Interviewer: The target is a DUF3168 domain-containing protein from Eubacteriales: MLEIAIKNILDEVTGLEVTPVFGVGEGPFITYTIIPINGGVVKQSQCEVKIIESDFDNALELREKVLKKLDMEDREPSLVDHDIVLRSGLAGGGSLYNDSIQMWEVSCIFIIKWRCK

The starting antibody Fv, numbered sequentially along each chain, is: VH: QVQLPESGPRLVKPSETLSLTCSVSGESISSRGAAWTWIRQHPGKGLEWIGNIFNNGITYYSPSLKTRLTISIDTSKNQFYLRLNSATAADTAVYYCARFVLIYKKKKKKLETKSVWGQGTTVTVSS VL: DIVMTQSPLSLPVTPGEPASISCRSSQSLLDSSGNNYLDWYLQKPGQSPQLLIYLASNRASGVPDRFSGSGSGTYFTLKISRVEAEDVGVYYCMQLFETEFTFGQGTKVEIK

Here is the predicted structure of the unmutated complex.
Amino acid sequence: MLEIAIKNILDEVTGLEVTPVFGVGEGPFITYTIIPINGGVVKQSQCEVKIIESDFDNALELREKVLKKLDMEDREPSLVDHDIVLRSGLAGGGSLYNDSIQMWEVSCIFIIKWRCK
Amino acid sequence: QVQLPESGPRLVKPSETLSLTCSVSGESISSRGAAWTWIRQHPGKGLEWIGNIFNNGITYYSPSLKTRLTISIDTSKNQFYLRLNSATAADTAVYYCARFVLIYKKKKKKLETKSVWGQGTTVTVSS
Amino acid sequence: DIVMTQSPLSLPVTPGEPASISCRSSQSLLDSSGNNYLDWYLQKPGQSPQLLIYLASNRASGVPDRFSGSGSGTYFTLKISRVEAEDVGVYYCMQLFETEFTFGQGTKVEIK
């Protein structure tokens, strides 16, 4: 599953327990949301990585770790997790302050091209 | 204490839209980290997941129902909704709303699932 | 798109005896942190489902210690050490790692 591969990659690069969109943490936490775009042998999906953190500079540090891994250059080898082979590129993002929880939400949006081995 | 009563018509005619409301009390529906979920159970059968709506506004639907299904949220009323178009007798079931969340305690480095279910409402689709 | 398969689908029991229910997933539910995204629910007759075991092996609040969960990856087991009459109902496993949840078919536990 692409979702499990993305979670494993994000946990590794951030050192956090990253959750699906229905997760809640204390202090900094990160969620992911994956939306299928198309199927076939090589599939495409959109992945939003949302960083929730009260300190904006800390949120940007976490964003840089995520970007370094998932905003891939063409020459980089594909990422592999179990039977998932993927390539990811940055497609968008933004920041907003969520007054309800008094935390910053820093989003990165990736387009992921992937297949099962 | 979160409560999730379901409401809506108990009898729906074939081809009409099945519409249900989940009224949330004890917590704001705009709170972070929840899956607001519809689940149904046909007579004498198991649980069937229908769909989720999440805090970021994104919905996910069961593939078998996707073409007829809309789940929506009204934060001002603290409610979320199920609409299933073109109802047939095969849609006769008990319908549940539910809330699922993964809680992460940083000090314990431990995940826990929390779930809350409504009491269920029976919907019959017949002429 | 994870398929959950329970066995057995029907389990007649004698009170005081142990019971065991298995659940298989079509894909691993284990992440790199060691979490298994598998919950167990009990639906007693006429009631809404209630959480028994979360994340494969953790008893939910108020659940008697005769219930235990084990397993990892693709194979999971719920055990009742000594079945009581109040344990009758339908038991479901559910995966919740994906944004599209999946239930097993259910196992009906009833007194012989």

Designer: The structures and outcomes here are all computed, and no binding has been measured.

Interviewer: I need a binder at least as good as the start. Does the mutant with VH Arg32Glu, VL Ser32Asp and VL Ser33Glu clear that bar?

Designer: No, it is predicted to fall far short, with no reliable binding pose. Originally, VH Arg32 lies against target Ile101, VL Ser32 hydrogen-bonds to target Asn8, and VL Ser33 to target Asp11 and Glu17. Adding negative charge beside those acids plausibly causes repulsion.

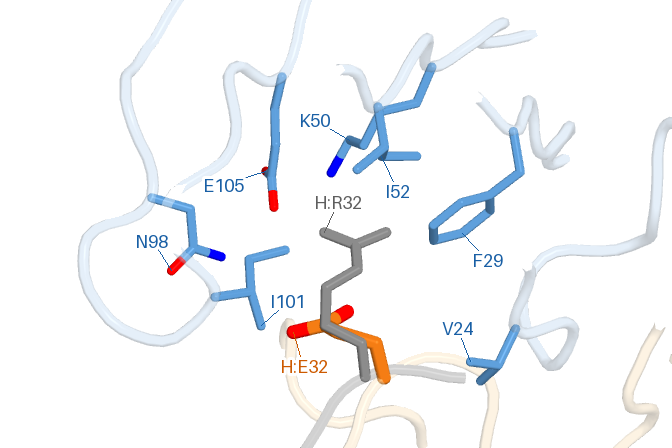
VH Arg32Glu overlaid on the starting pose near target Ile101 and Glu105, with the old side chain gray, the new orange and target residues blue. Dashes in these pictures mark polar contacts in a single prediction; the text goes by what most predictions agree on, which may be fewer bonds.

Interviewer: Do VH Arg32Tyr, VH Asn55Tyr, VL Tyr37Gly and VL Glu98Thr weaken or strengthen the grip?

Designer: They strengthen the predicted grip, making this the current lead. In CDR-H1, Tyr32 keeps target Ile101, adds Phe29 and Ile52, and hydrogen-bonds to Glu105, so its ring and hydroxyl both find partners. VH Tyr55 reaches target Lys50, where asparagine made no lasting contact. VL Thr98 removes a negative charge beside target Glu3, while VL Gly37 gives up target Lys7. The credit can't be divided.

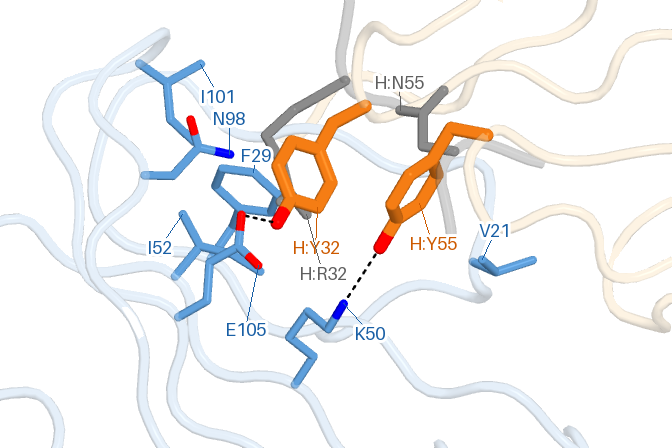
VH Arg32Tyr and Asn55Tyr with target Phe29, Lys50, Ile52, Ile101 and Glu105.

Interviewer: Suppose I say that VL Ser28Arg, Gly37Tyr and Leu96Gly would impair recognition. True?

Designer: Not true; predicted recognition improves, and this becomes the current lead. In CDR-L1, the long Arg28 hydrogen-bonds to target His82, beyond serine's reach, and the restored Tyr37 rests on target Ile4 and Lys7. VL Gly96 mostly lets go of target Phe22, but neighboring VL Phe97 gains target Pro20 and VL Thr99 bonds to Glu3. Losing the leucine may let CDR-L3 settle closer.

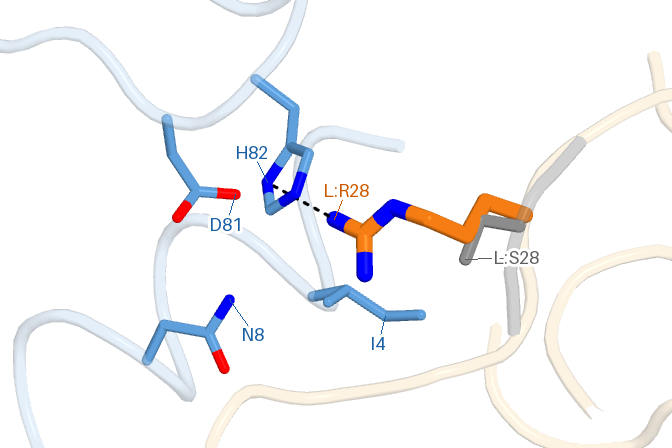
VL Ser28Arg with target Ile4, Asn8 and His82.

Interviewer: Does the mutant with VH Ala34Val, VH Leu111Trp and VL Phe97Leu at least match the current lead?

Designer: No, it is predicted to be far worse. VL Phe97 spans target Glu3, Ile4, Lys7 and Pro20, whereas the smaller leucine keeps only Ile4. VH Val34 still just grazes target Phe22. VH Trp111 adds target Thr19 and Phe29, but VH Tyr32 loses Phe29 and its bond to Glu105, so the rings may compete.

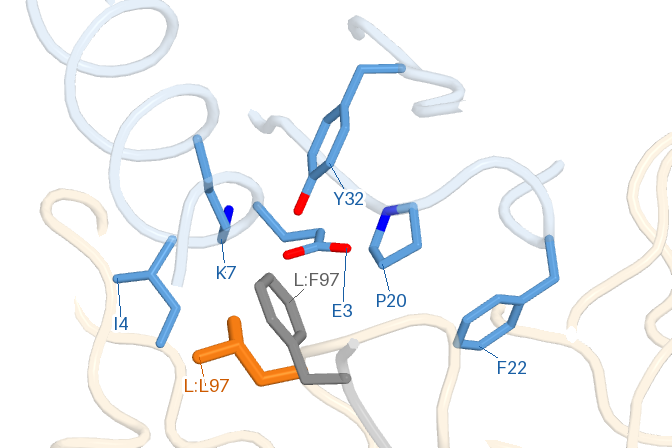
VL Phe97Leu with target Glu3, Ile4, Lys7 and Pro20.

Interviewer: Does VL Leu29Ser alone loosen or tighten the hold?

Designer: Neither; the predicted hold is essentially unchanged, and the current lead stays. Serine largely gives up leucine's packing on target Met1. VH Tyr55 also loses target Lys50, while VH Asn56 gains a bond to target Thr33. Packing on Met1 seems dispensable here.

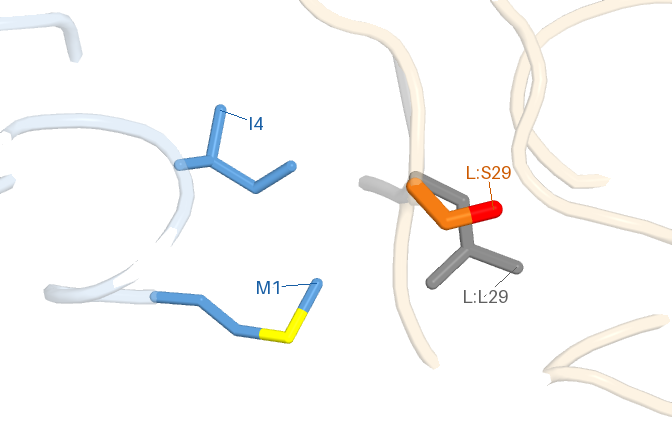
VL Leu29Ser with target Met1 and Ile4.

Interviewer: Would VH Tyr55Leu, VH Tyr104His, VL Leu29Gln and VL Thr99Gly impair recognition?

Designer: Yes, predicted recognition is worse. VH Leu55 has no hydroxyl to offer target Lys50. In CDR-H3, His104 keeps target Glu17 and the backbone bond to Val24, but loses the one to Glu26. VL Gln29 only brushes target Met1, and VL Gly99 drops the bond to target Glu3. These losses probably add up.

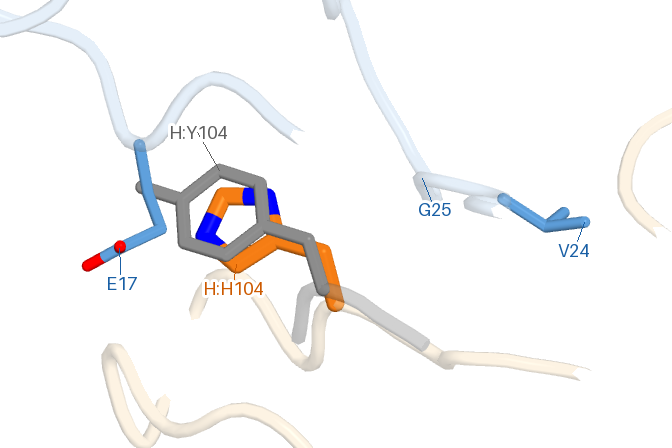
VH Tyr104His with target Glu17, Val24 and Gly25.

Interviewer: Is the mutant with VH Tyr32Ser, Phe54Leu and Tyr55Asn, plus VL Arg28Ser, as good as the current lead?

Designer: No, the prediction puts it far below. VH Ser32 leaves the whole patch around target Phe29, Ile52 and Ile101. VH Leu54 keeps target Val21 but loses Phe22, VH Asn55 loses target Lys50, and VL Ser28 loses target His82. The smaller side chains apparently cannot span the gaps.

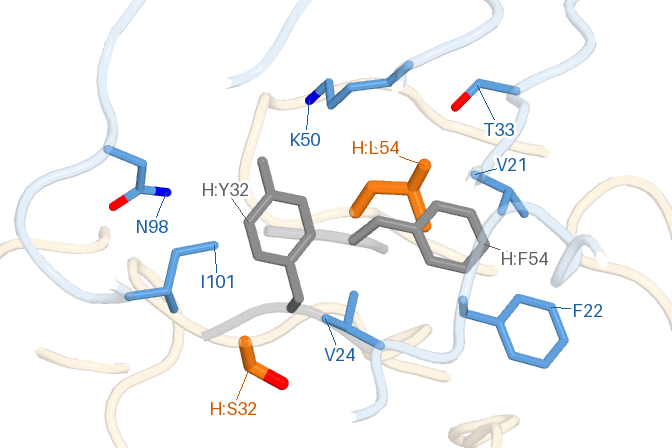
VH Tyr32Ser and Phe54Leu with target Val21, Phe22, Lys50 and Ile101.

Interviewer: Do VH Gly33Tyr, Leu102Phe and Leu111Gln, with VL Leu30Tyr, weaken or strengthen the grip?

Designer: They greatly weaken the predicted grip, and no dependable pose emerges. In the current lead, VH Leu102 nestles against target Thr19, Pro20 and Phe22, pairing its backbone with Phe22 and Val24, and VH Gly33 skims the same stretch. Rings may crowd it. VH Leu111 had rested on target Glu17, while VL Leu30 hardly met the target.

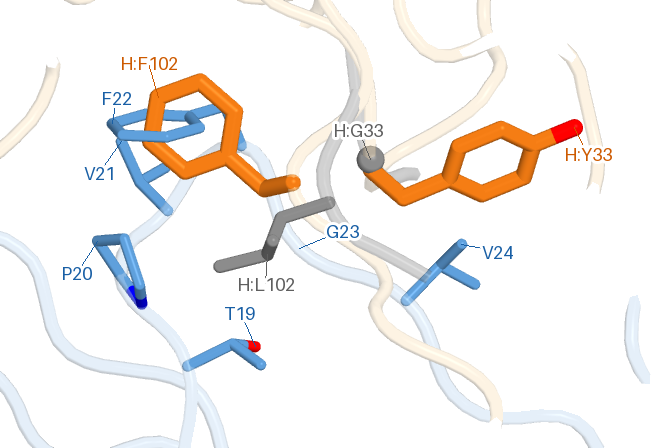
VH Leu102Phe and Gly33Tyr overlaid on the earlier pose beside target Thr19 through Val24.

Interviewer: VH Tyr32Phe, VH Ala35Val, VL Asp31Asn and VL Ser33Arg would impair recognition. True?

Designer: True, and the predicted loss is large. VH Phe32 keeps the hydrophobic packing but cannot hydrogen-bond to target Glu105. VL Asn31 forfeits the salt bridge to target Lys7, while VL Arg33 forms one with Glu17 but leaves Asp11. VH Val35 stays on target Phe22, yet VH Leu102 loses its backbone bond there. A new salt bridge doesn't guarantee a gain.

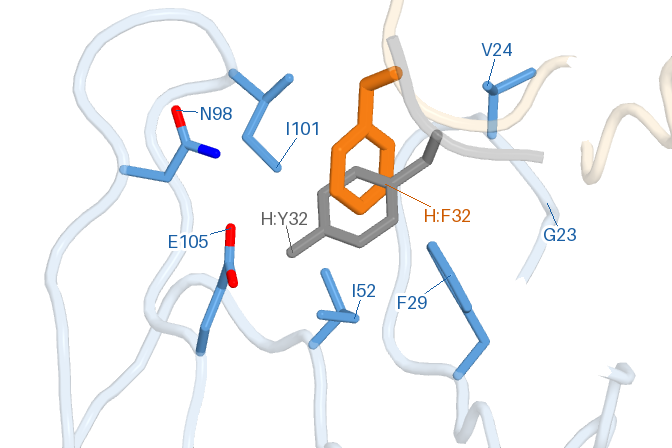
VH Tyr32Phe with target Phe29, Ile52, Ile101 and Glu105.

Interviewer: Does the mutant with VL Arg28Lys, Ser32Gly and Phe97Tyr measure up to the current lead?

Designer: No, it is predicted to fall far short. VL Lys28 keeps the charge but loses the bond to target His82. VL Gly32 retains only the backbone bond to target Asn8. VL Tyr97 bonds to the backbone of target Ile4 but loses Glu3, Lys7 and Pro20, perhaps because the hydroxyl repositions the ring.

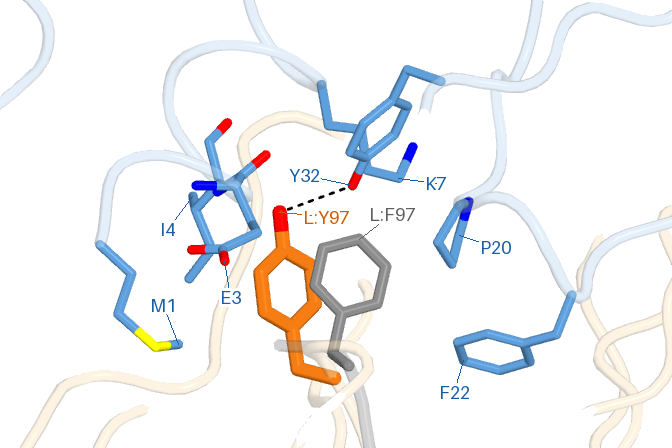
VL Phe97Tyr with target Glu3, Ile4, Lys7 and Pro20.

Interviewer: What do VH Phe54His and VL Arg28Tyr, Tyr37His and Thr99Val do to the grip?

Designer: They weaken it sharply in the prediction, leaving the pose uncertain. The histidines replace larger, greasier rings, VH Phe54 on target Val21 and Phe22, and VL Tyr37 on target Ile4 and Lys7. VL Arg28 and Thr99 had bonded to target His82 and Glu3, respectively. The contacts can't show which change matters most.

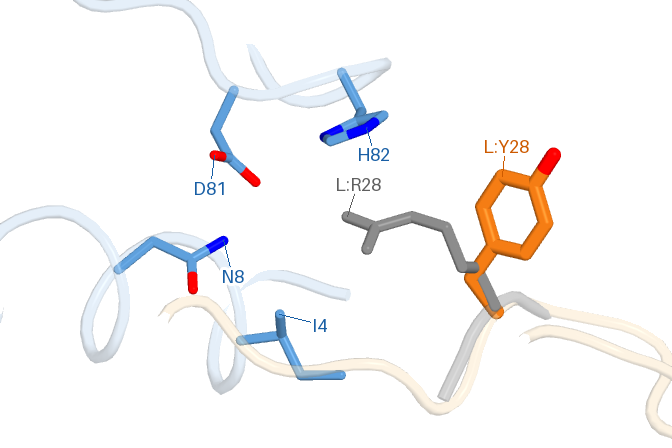
VL Arg28Tyr overlaid on the earlier pose near target Ile4, Asn8 and His82.

Interviewer: Would VH Ala34Gly alone impair recognition?

Designer: No, predicted recognition improves, and this becomes the current lead. Alanine only grazes target Phe22, whereas glycine forms a backbone-to-backbone hydrogen bond with it. Removing the methyl group probably lets CDR-H1 approach or bend as that bond requires.

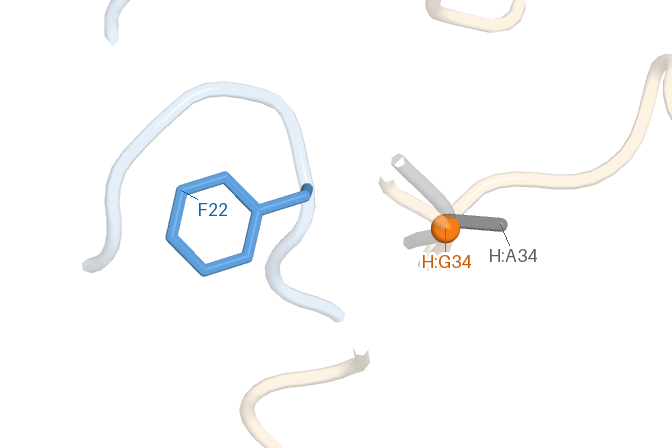
VH Ala34Gly with target Phe22.

Interviewer: Does the mutant with VH Leu111Asp and VL Ser32Thr, Gly96Met and Phe97Asp hold its own against the current lead?

Designer: No, it is predicted to be far worse, with no trustworthy pose. The aspartates go where VH Leu111 met target Glu17 and VL Phe97 met target Glu3, probably trading packing for repulsion. VL Met96 adds bulk near target Phe22, and VL Thr32 adds a branch by target Asn8.

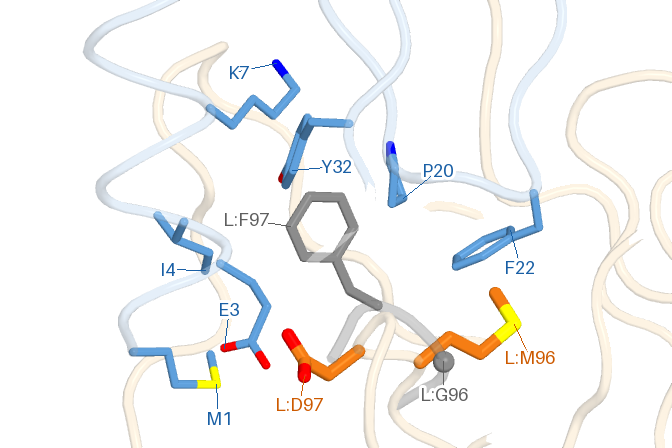
VL Phe97Asp and Gly96Met overlaid on the earlier pose near target Glu3, Ile4, Pro20 and Phe22.

Interviewer: Do VH Gly34Tyr, VL Ser32Thr and VL Thr99Lys strengthen or weaken the hold?

Designer: They greatly weaken the predicted hold, and the binder finds no convincing placement. A ring at VH 34 may block the backbone's approach to target Phe22. The VL substitutions also alter residues bonded to target Asn8 and Glu3, so the cause stays unresolved.

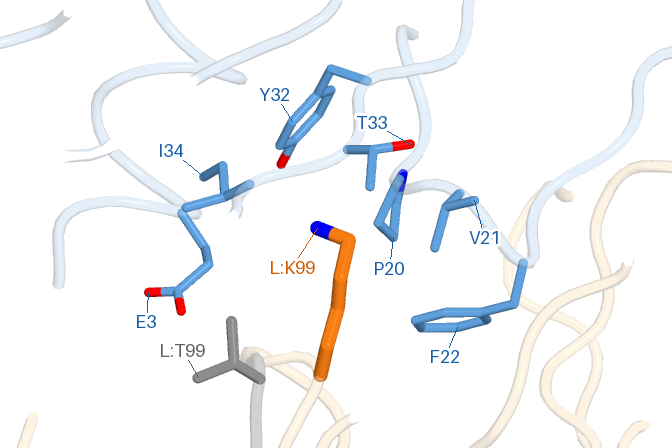
VL Thr99Lys overlaid on the earlier pose near target Glu3, Pro20 and Tyr32.

Interviewer: VH Gly33Ile would impair recognition. True?

Designer: True, severely so in the prediction. Glycine lightly touches target Phe22, Gly23 and Val24. Isoleucine packs against Phe22, Gly23 and Phe29, but the pose shifts and VH Tyr32 loses target Val24, Phe29 and Lys50. The added bulk seems to displace its neighbor.

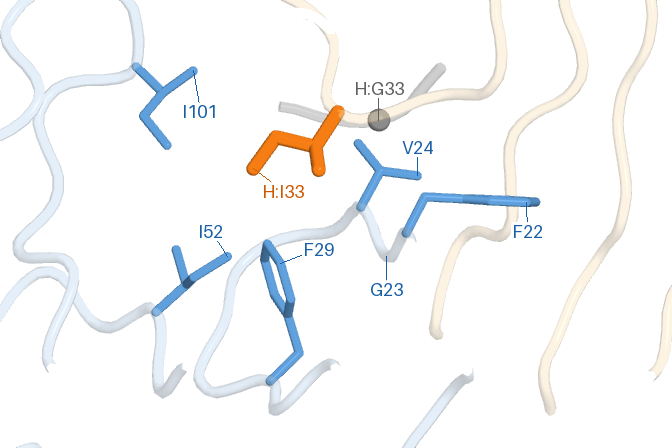
VH Gly33Ile, with the earlier binder overlaid on the new pose, beside target Phe22, Gly23 and Phe29.

Interviewer: Is the VH Val101Leu mutant at least as good as the current lead?

Designer: Yes, it is predicted to roughly match it, though it doesn't replace it. Either side chain makes only glancing contact with target Phe22 and Val24. VH Lys105 and Lys106 gain bonds to target Glu26 while VH Tyr32 loses target Val24, with no clear net effect.

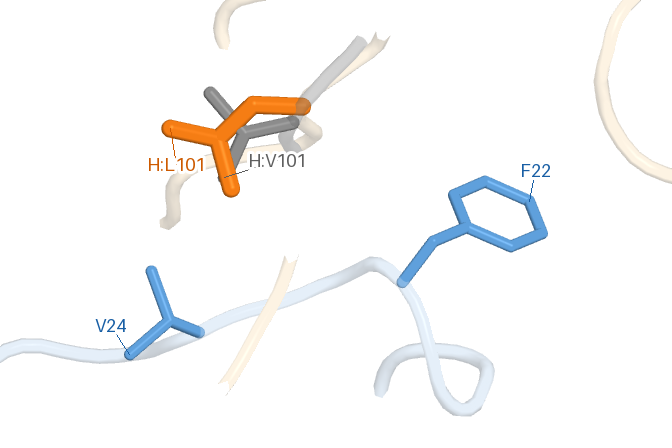
VH Val101Leu with target Phe22 and Val24.

Interviewer: Which design comes out best overall?

Designer: The one carrying VH Arg32Tyr, Ala34Gly and Asn55Tyr with VL Ser28Arg, Leu96Gly and Glu98Thr. It is predicted to be far better than the start, with a confidently modelled interface. Its sequence is: VH: QVQLPESGPRLVKPSETLSLTCSVSGESISSYGGAWTWIRQHPGKGLEWIGNIFYNGITYYSPSLKTRLTISIDTSKNQFYLRLNSATAADTAVYYCARFVLIYKKKKKKLETKSVWGQGTTVTVSS VL: DIVMTQSPLSLPVTPGEPASISCRSSQRLLDSSGNNYLDWYLQKPGQSPQLLIYLASNRASGVPDRFSGSGSGTYFTLKISRVEAEDVGVYYCMQGFTTEFTFGQGTKVEIK

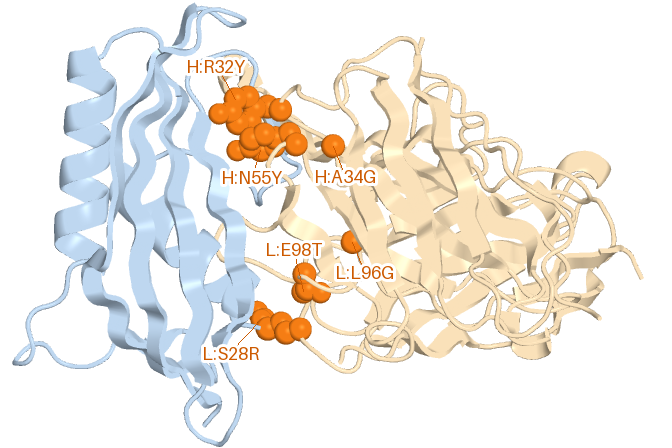
The final complex, with the target pale blue, the binder pale orange and side chains that differ from the start as orange spheres.

Interviewer: What does this target want from a binder?

Designer: The predictions favor close backbone pairing along target Phe22 to Glu26, supplied by VH Gly34, Leu102 and Tyr104, with VH Phe54 covering Val21 and Phe22. They favor tyrosine at VH 32, its ring on target Phe29, Ile52 and Ile101 and its hydroxyl on Glu105, and another at VH 55 for target Lys50.

Along the target's first helix, they favor VL Phe97 and Tyr37 for packing, VL Asp31 opposite Lys7, serines at VL 32 and 33 for Asn8, Asp11 and Glu17, and uncharged threonines at VL 98 and 99 beside Glu3. VL Arg28 reaches out to target His82. VL 29 and VH 101 tolerate the single changes tried.

The predictions argue against bulk at VH 33 and 34, shrinking the interface aromatics, and new acids near target Glu3, Asp11 or Glu17. Single substitutions support the glycines at VH 33 and 34; the other preferences are inferred from contacts and combined changes.